A binder to the Rothia type II toxin-antitoxin system RelE/ParE family toxin must negotiate a chemically mixed surface. Aromatic side chains lie among arginines on the strands of the site, and the surrounding loops carry prolines, leucines and charges of both signs. Covering the nonpolar groups therefore risks stripping water from the charged ones. The structures and binding effects described here are all model predictions, and experiments might show otherwise.

The target sequence is: MSKQRSLSRPVKSTEFSIVPVGRDVVKNWQDLKAVQANKLADAWDFLTNTPLQYHPERNYPLKGALGSSTVNGNVMDQWQYRNLSNGARIWFCVDEKQKRVYLTRVFTRHPNETK

The starting design, a helical minibinder of 94 residues, is: DLAQLREYIRRLRRTERQYAATAALIARVKRKLARNRARQREQARTGLATRAEQAETARNIANLELLLNMAEDDLDHHVNQRAYYIELIIQVLQ

Predicted complex (target, then binder):
């Protein structure tokens, strides 16, 4: 007896794909999905549609040492998405020509300063 | 209108609190980083530390360096956020 399956959400040709490229990104994405699924779905919708839409609190370019990252041999500007709970944040680079958002880091909470 | 002005003032005050908290974090992280770097130098000088102890100190330094870079970027961003909300308040009062 096969299970009923939902239809997949259609994808517009203008949408960005999300590509994990950094260490532990997939694991931390799955951890975020387990504890704040709705906020992560909002992040997905944002990153696939308007990843470079500036917002003073929620989405902005990093600066200094964090302002760039090397992705597939190319130096790219690095951005921070912060519309998540518990100090979580996502670092990413955007290739507008190829319509790709490369996830370089995913933090499931505010970094720990204990030591 | 008054509702919009009150909201921008709320955001400005929140930004100021975030700046103060981030500045305090930076100061603490710098002190911890100095302690761990001194420990690393002592380990190298004496040769008495185990490989596990050396690796732990190196991990602490790497984690603190990342946190410092993130906090310094957050601090710079809070300065920009403050300026942004001040400008919005000025526009509402015109």
């Amino acid at each position: 007896m096969s299970k009923q399956r939902s239809l997949s959400r259609p994808v517009k040709s203008t949408e960005f794909s999300i590509v994990p490229v950094g260490r532990d990104v997939v694991k931390n994405w799955q951890d975020l999905k387990a504890v704040q699924a709705n906020k992560l779905a909002d992040a997905w919708d944002f990153l696939t549609n308007t990843p470079l839409q500036y917002h003073p609190e929620r989405n902005y370019p990093l600066k200094g040492a964090l302002g760039s990252s090397t992705v597939n041999g190319n130096v790219m500007d690095q951005w921070q998405y912060r519309n998540l709970s518990n100090g979580a944040r996502i670092w990413f680079c955007v290739d507008e020509k190829q319509k790709r958002v490369y996830l370089t880091r995913v933090f499931t909470r505010h970094p720990n300063e204990t030591k | 209108d008054l509702a919009q002005l009150r909201e921008y003032i709320r955001r400005l005050r929140r930004t100021e609190r975030q700046y103060a908290a981030t500045a305090a974090l930076i100061a603490r992280v710098k002190r911890k980083l100095a302690r761990n770097r001194a420990r690393q130098r002592e380990q190298a000088r004496t040769g008495l530390a185990t490989r596990a102890e050396q690796a732990e100190t190196a991990r602490n330094i790497a984690n603190l360096e990342l946190l410092l870079n993130m906090a310094e970027d957050d601090l710079d961003h809070h300065v920009n956020q403050r300026a942004y909300y001040i400008e919005l308040i000025i526009q509402v009062l015109q």

Each mutant is compared with the reference, the best design up to that point, which is initially the starting design.

For M70D, the model expects binding to fall sharply. In the reference, this methionine on helix 2 of the binder lies against target L66, R89, W91, F107 and P111. With aspartate, the binder can no longer be placed reliably. A short, charged side chain probably cannot fill this largely nonpolar patch, even with an arginine nearby.

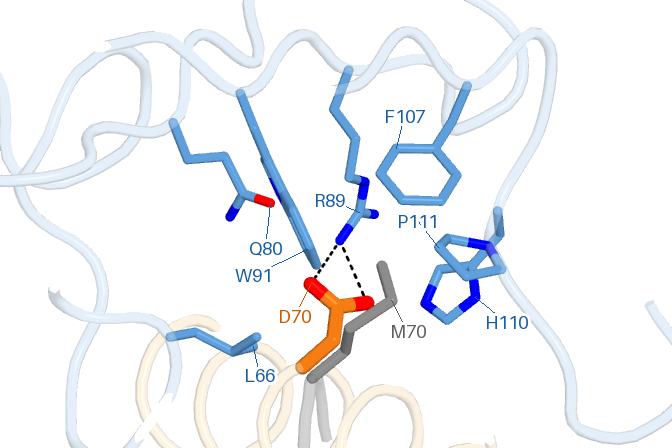
M70D is shown with the old side chain in gray, the new one in orange and target residues, including L66, R89, W91, F107 and P111, in blue. The close-ups each come from a single predicted structure, whose polar contacts are dashed; the text follows the consensus of the predictions, so the two can differ.

Introduced into the reference, D74Q produces a predicted loss in binding. The aspartate, also on helix 2, forms salt bridges with target R82 and R89, whereas glutamine makes only a hydrogen bond to R82. Binder L67 also loses contact with target P111. The arginines appear to need a countercharge that a neutral amide cannot supply.

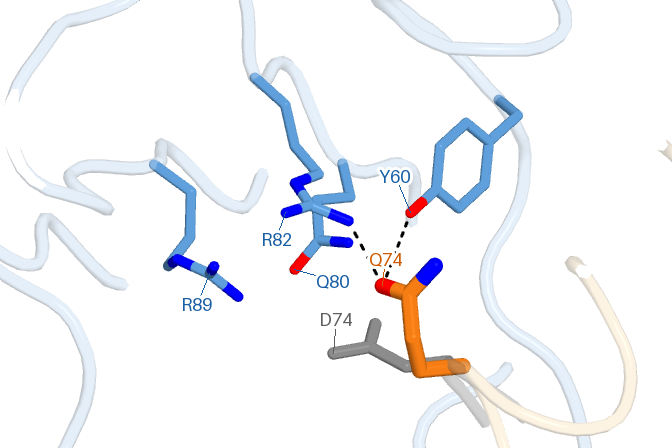
D74Q is shown with target Y60, Q80, R82 and R89.

The Y84R mutant looks like a step backward in the prediction. The helix 2 tyrosine rests on target P56, but arginine finds no lasting partner, and the binder shifts. Binder D73 trades target L62 for polar contacts with Y60, Q80 and R82, while binder R14 and M70 lose target E57 and L66, respectively. The aromatic ring on the proline may help hold the helix in position.

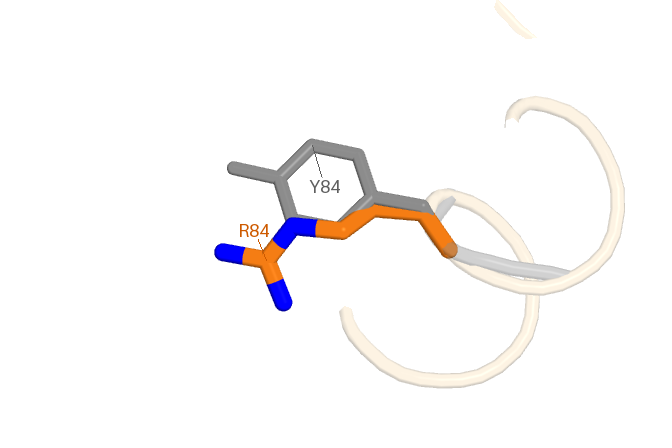
Y84R is shown with the old binder laid onto the new pose and no target residue close enough to be drawn.

The computed effect of Q81N on binding is neutral. The shorter amide on helix 2 still touches target P56 but gives up the hydrogen bond to its backbone. Elsewhere, binder D76 settles against target K63 and binder M70 leaves target L66. The hydrogen bond seems dispensable, or its loss is offset, and the reference stands.

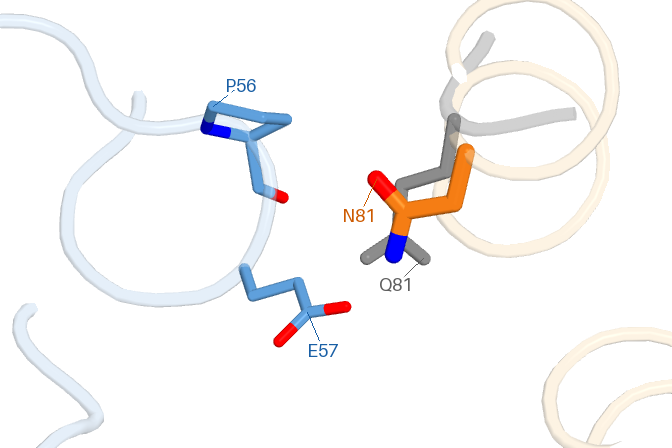
Q81N is shown with target P56 and E57.

For L66F, the model expects binding to hold. Binder L66, on helix 2, contacts target W91, and phenylalanine reaches F107 as well. Binder Q81 and Y85 gain contact with target E57, but binder L67 loses target P111, M70 loses target L66, and Q81 loses its hydrogen bond to target P56. These changes plausibly cancel, and the leucine is kept.

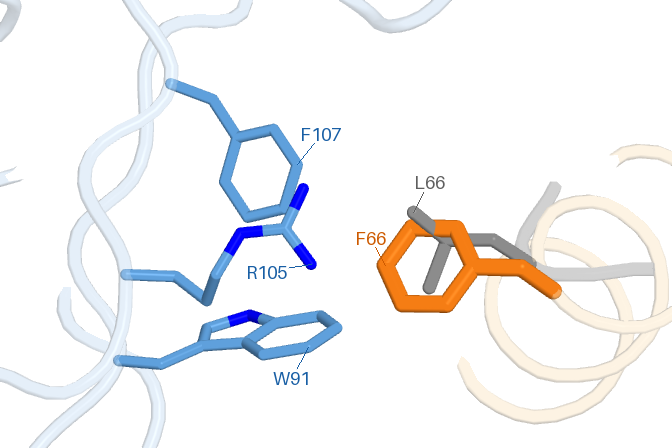
L66F is shown with target W91, R105 and F107.

Placed in the reference, H77P produces a large loss in predicted binding. The histidine lies against target P56 and Y60 and hydrogen-bonds to the P56 backbone, while the mutant yields no dependable complex. Proline lacks a backbone amide hydrogen and probably distorts helix 2 within its binding face.

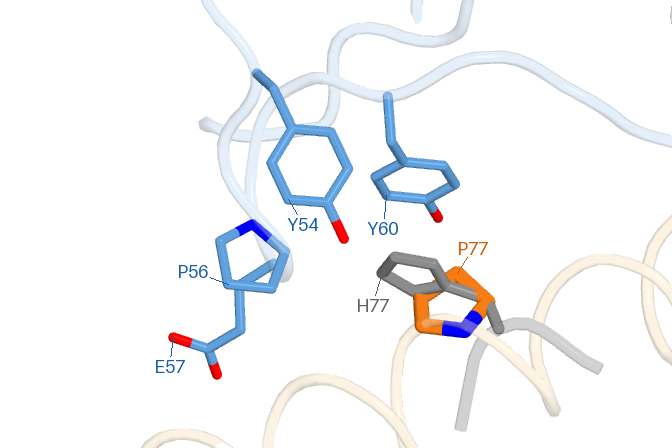
H77P is shown with target Y54, P56, E57 and Y60.

As modelled, the H77F mutant looks like a setback, though a less severe one. Again the binder's placement is uncertain, so no new contacts can be assigned. Phenylalanine is compatible with a helix, but it is larger than histidine and may be too bulky for the space beside target P56 and Y60.

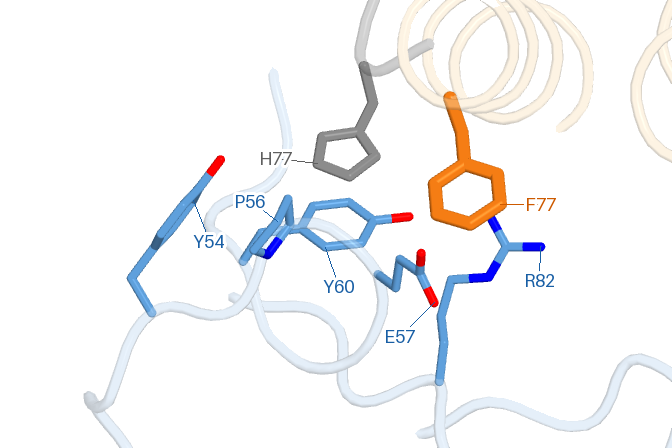
H77F is shown with target Y54, P56, E57, Y60 and R82.

The predicted effect of N69D is neutral. Asparagine and aspartate both lean on target L66 from helix 2, and the other contacts are unchanged. Their similar shape seems to matter more here than their difference in charge, and the mutation is not retained.

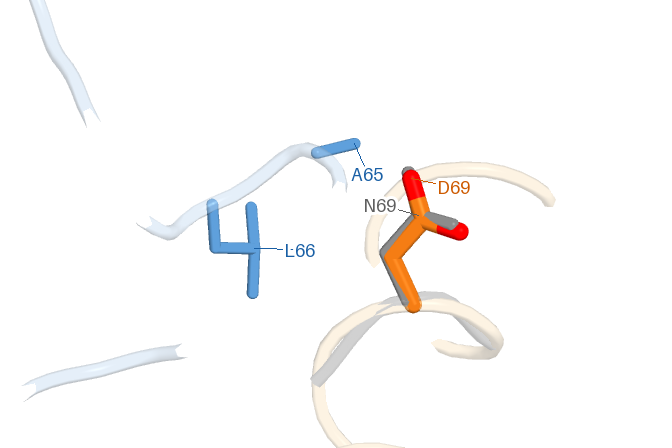
N69D is shown with target A65 and L66.

For D76S, the model expects binding to stay about level. The salt bridge from this helix 2 position to target K63 becomes a hydrogen bond. A neutral polar partner apparently serves the lysine about as well, so the reference keeps its aspartate.

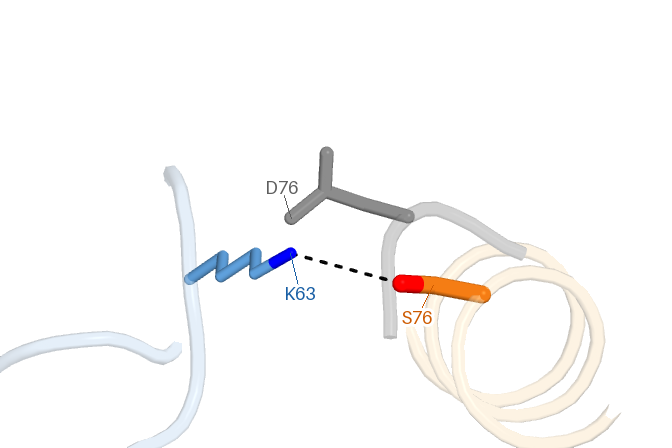
D76S is shown with target K63.

Introduced into the reference, Q81T produces a predicted gain in binding. Glutamine touches target P56 and bonds to its backbone, whereas threonine sits against target E57, as binder H77 and Y85 now do too. Closer packing around E57 may account for the gain, although other changes look unfavorable: binder L67, M70 and H77 lose their packing with target P111, L66 and P56, respectively, and binder R11 approaches the like-charged target R58. This mutant becomes the reference.

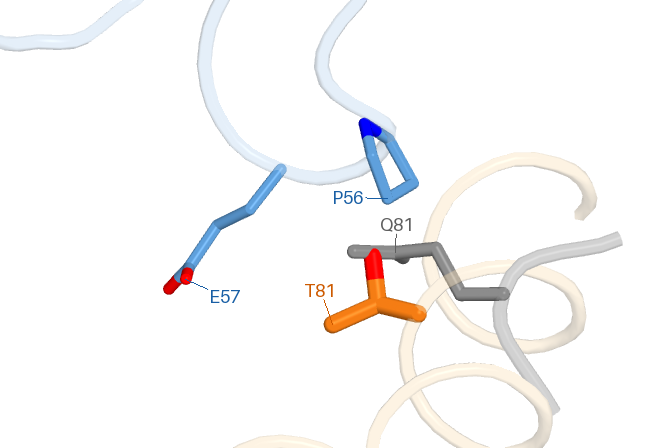
Q81T is shown with target P56 and E57.

The L67E mutant looks like a step backward in the model. Leucine on helix 2 lies against target E113, while glutamate contacts and hydrogen-bonds to target T114. Binder N60 and H77 gain packing with target T114 and P56, respectively, and binder R11 moves clear of target R58. The cost of replacing a nonpolar side chain with a negative one near E113 probably outweighs these benefits.

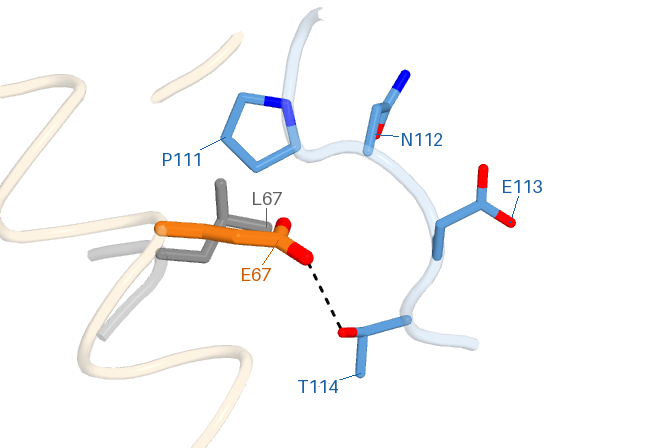
L67E is shown with target P111, N112, E113 and T114.

The computed effect of D73N on binding is positive. Both residues hydrogen-bond from helix 2 to the backbone of target K63, but asparagine also meets target L62, which aspartate does not in the current reference. A neutral amide is presumably easier to bury beside a leucine than a carboxylate is. D73N is carried forward with Q81T.

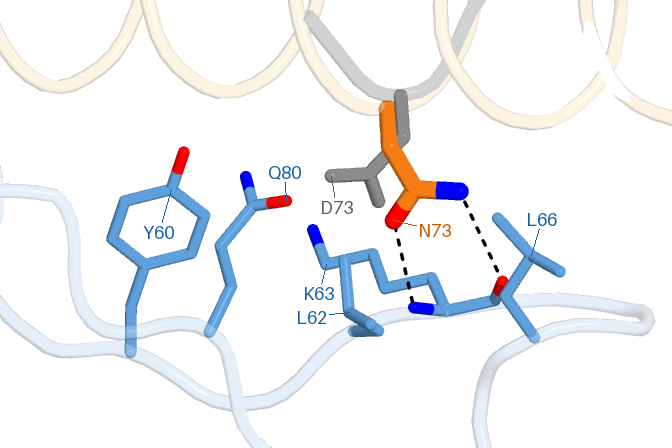
D73N is shown with target Y60, L62, K63, L66 and Q80.

For H77A, the model expects binding to rise substantially. Alanine keeps the contact with target Y60 but gives up the histidine's contact with E57 and its hydrogen bond to the P56 backbone. Binder Y84 also loses a hydrogen bond to target H55. The contacts alone do not explain the gain. One reading consistent with proline and phenylalanine is that this position is cramped and suits a small residue that stabilizes the helix. H77A joins the reference.

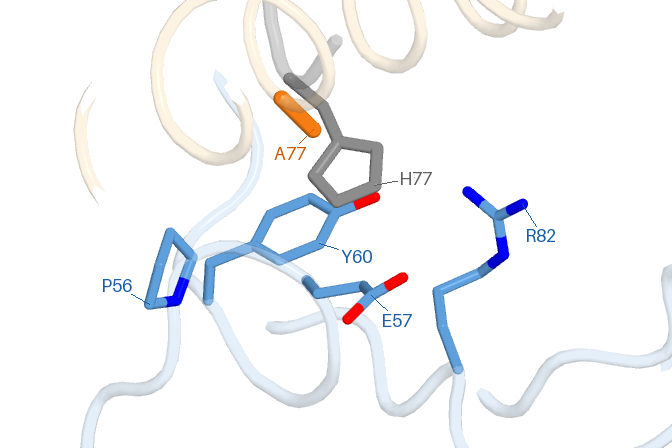
H77A is shown with target P56, E57, Y60 and R82.

Made in this reference, N73H produces a large predicted loss in binding. Histidine preserves the contact with target L62 and the bond to the K63 backbone, and it also presses against target K63 and L66, while binder D76 stops packing against K63. The added contacts may reflect crowding by the ring in a space that suits a smaller amide.

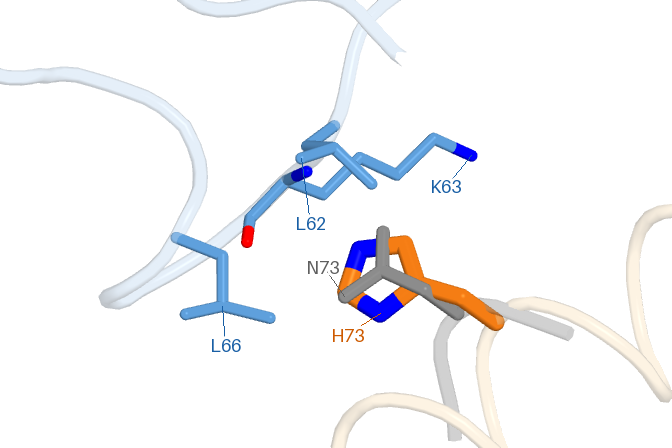
N73H is shown with target L62, K63 and L66.

The N36T mutant looks no different in predicted binding. The asparagine, on helix 1, only grazes target K115, and threonine makes no persistent contact. Binder L25 also loses target E113 without evident cost. The position appears peripheral, and the mutation is set aside.

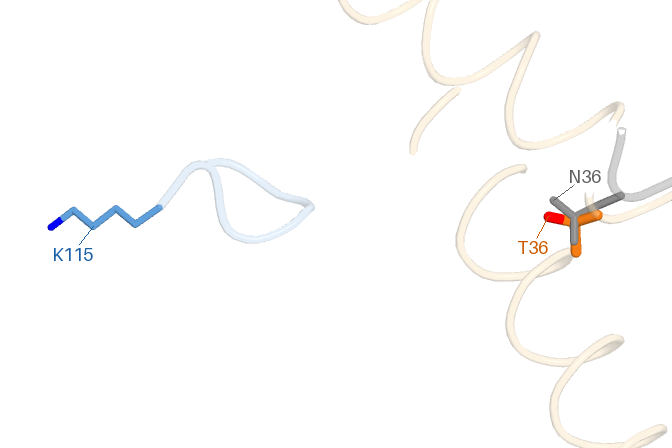
N36T is shown with target K115.

The modelled effect of R14H on binding is neutral. The helix 1 arginine forms a salt bridge with target E57, which histidine scarcely reaches. However, binder R11 leaves the vicinity of target R58 and pairs with E57, probably compensating. The reference is unchanged.

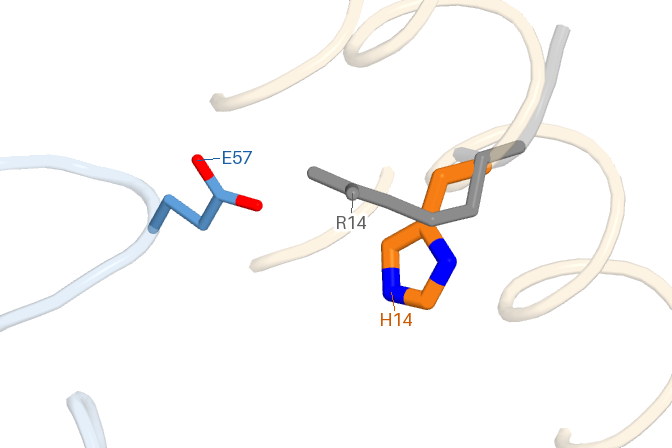
R14H is shown with target E57.

The best design in the series combines D73N, H77A and Q81T. Its interface is modelled with confidence, and it is predicted to bind far better than the starting design.

Its sequence is: DLAQLREYIRRLRRTERQYAATAALIARVKRKLARNRARQREQARTGLATRAEQAETARNIANLELLLNMAENDLDAHVNTRAYYIELIIQVLQ

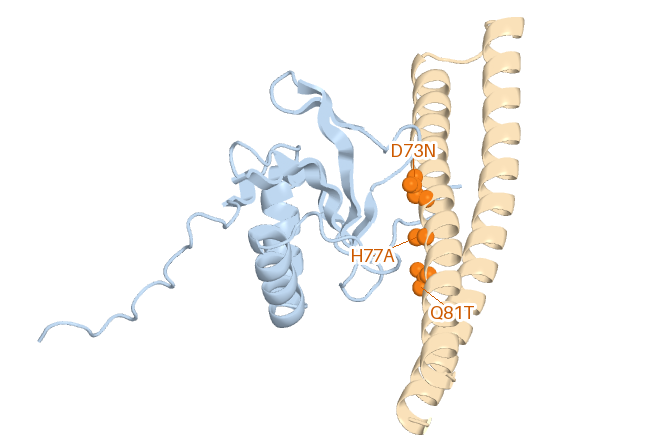
The whole final complex is shown with the target in pale blue, the binder in pale orange and the side chains that differ from the start as orange spheres.

The predictions favor an interface carried mainly by helix 2 of the binder. It should present a long nonpolar side chain such as methionine at position 70 to target W91, F107 and P111, a carboxylate at 74 to target R82 and R89, a leucine at 67 to target P111 and E113, and a tyrosine at 84 to target P56. Compact, uncharged residues are preferred in between: asparagine at 73 beside target L62 and K63, alanine at 77 over target Y60, and threonine at 81 against target E57. Binder positions 14, 36, 66, 69 and 76 each tolerate the substitution examined.

The predictions disfavor negative charge at binder positions 67 and 70, loss of charge at 74, arginine at 84, bulky rings at 73 and 77, and proline within the binding helix. They reward side chains whose size and charge match their surroundings, even when those side chains touch less of the target.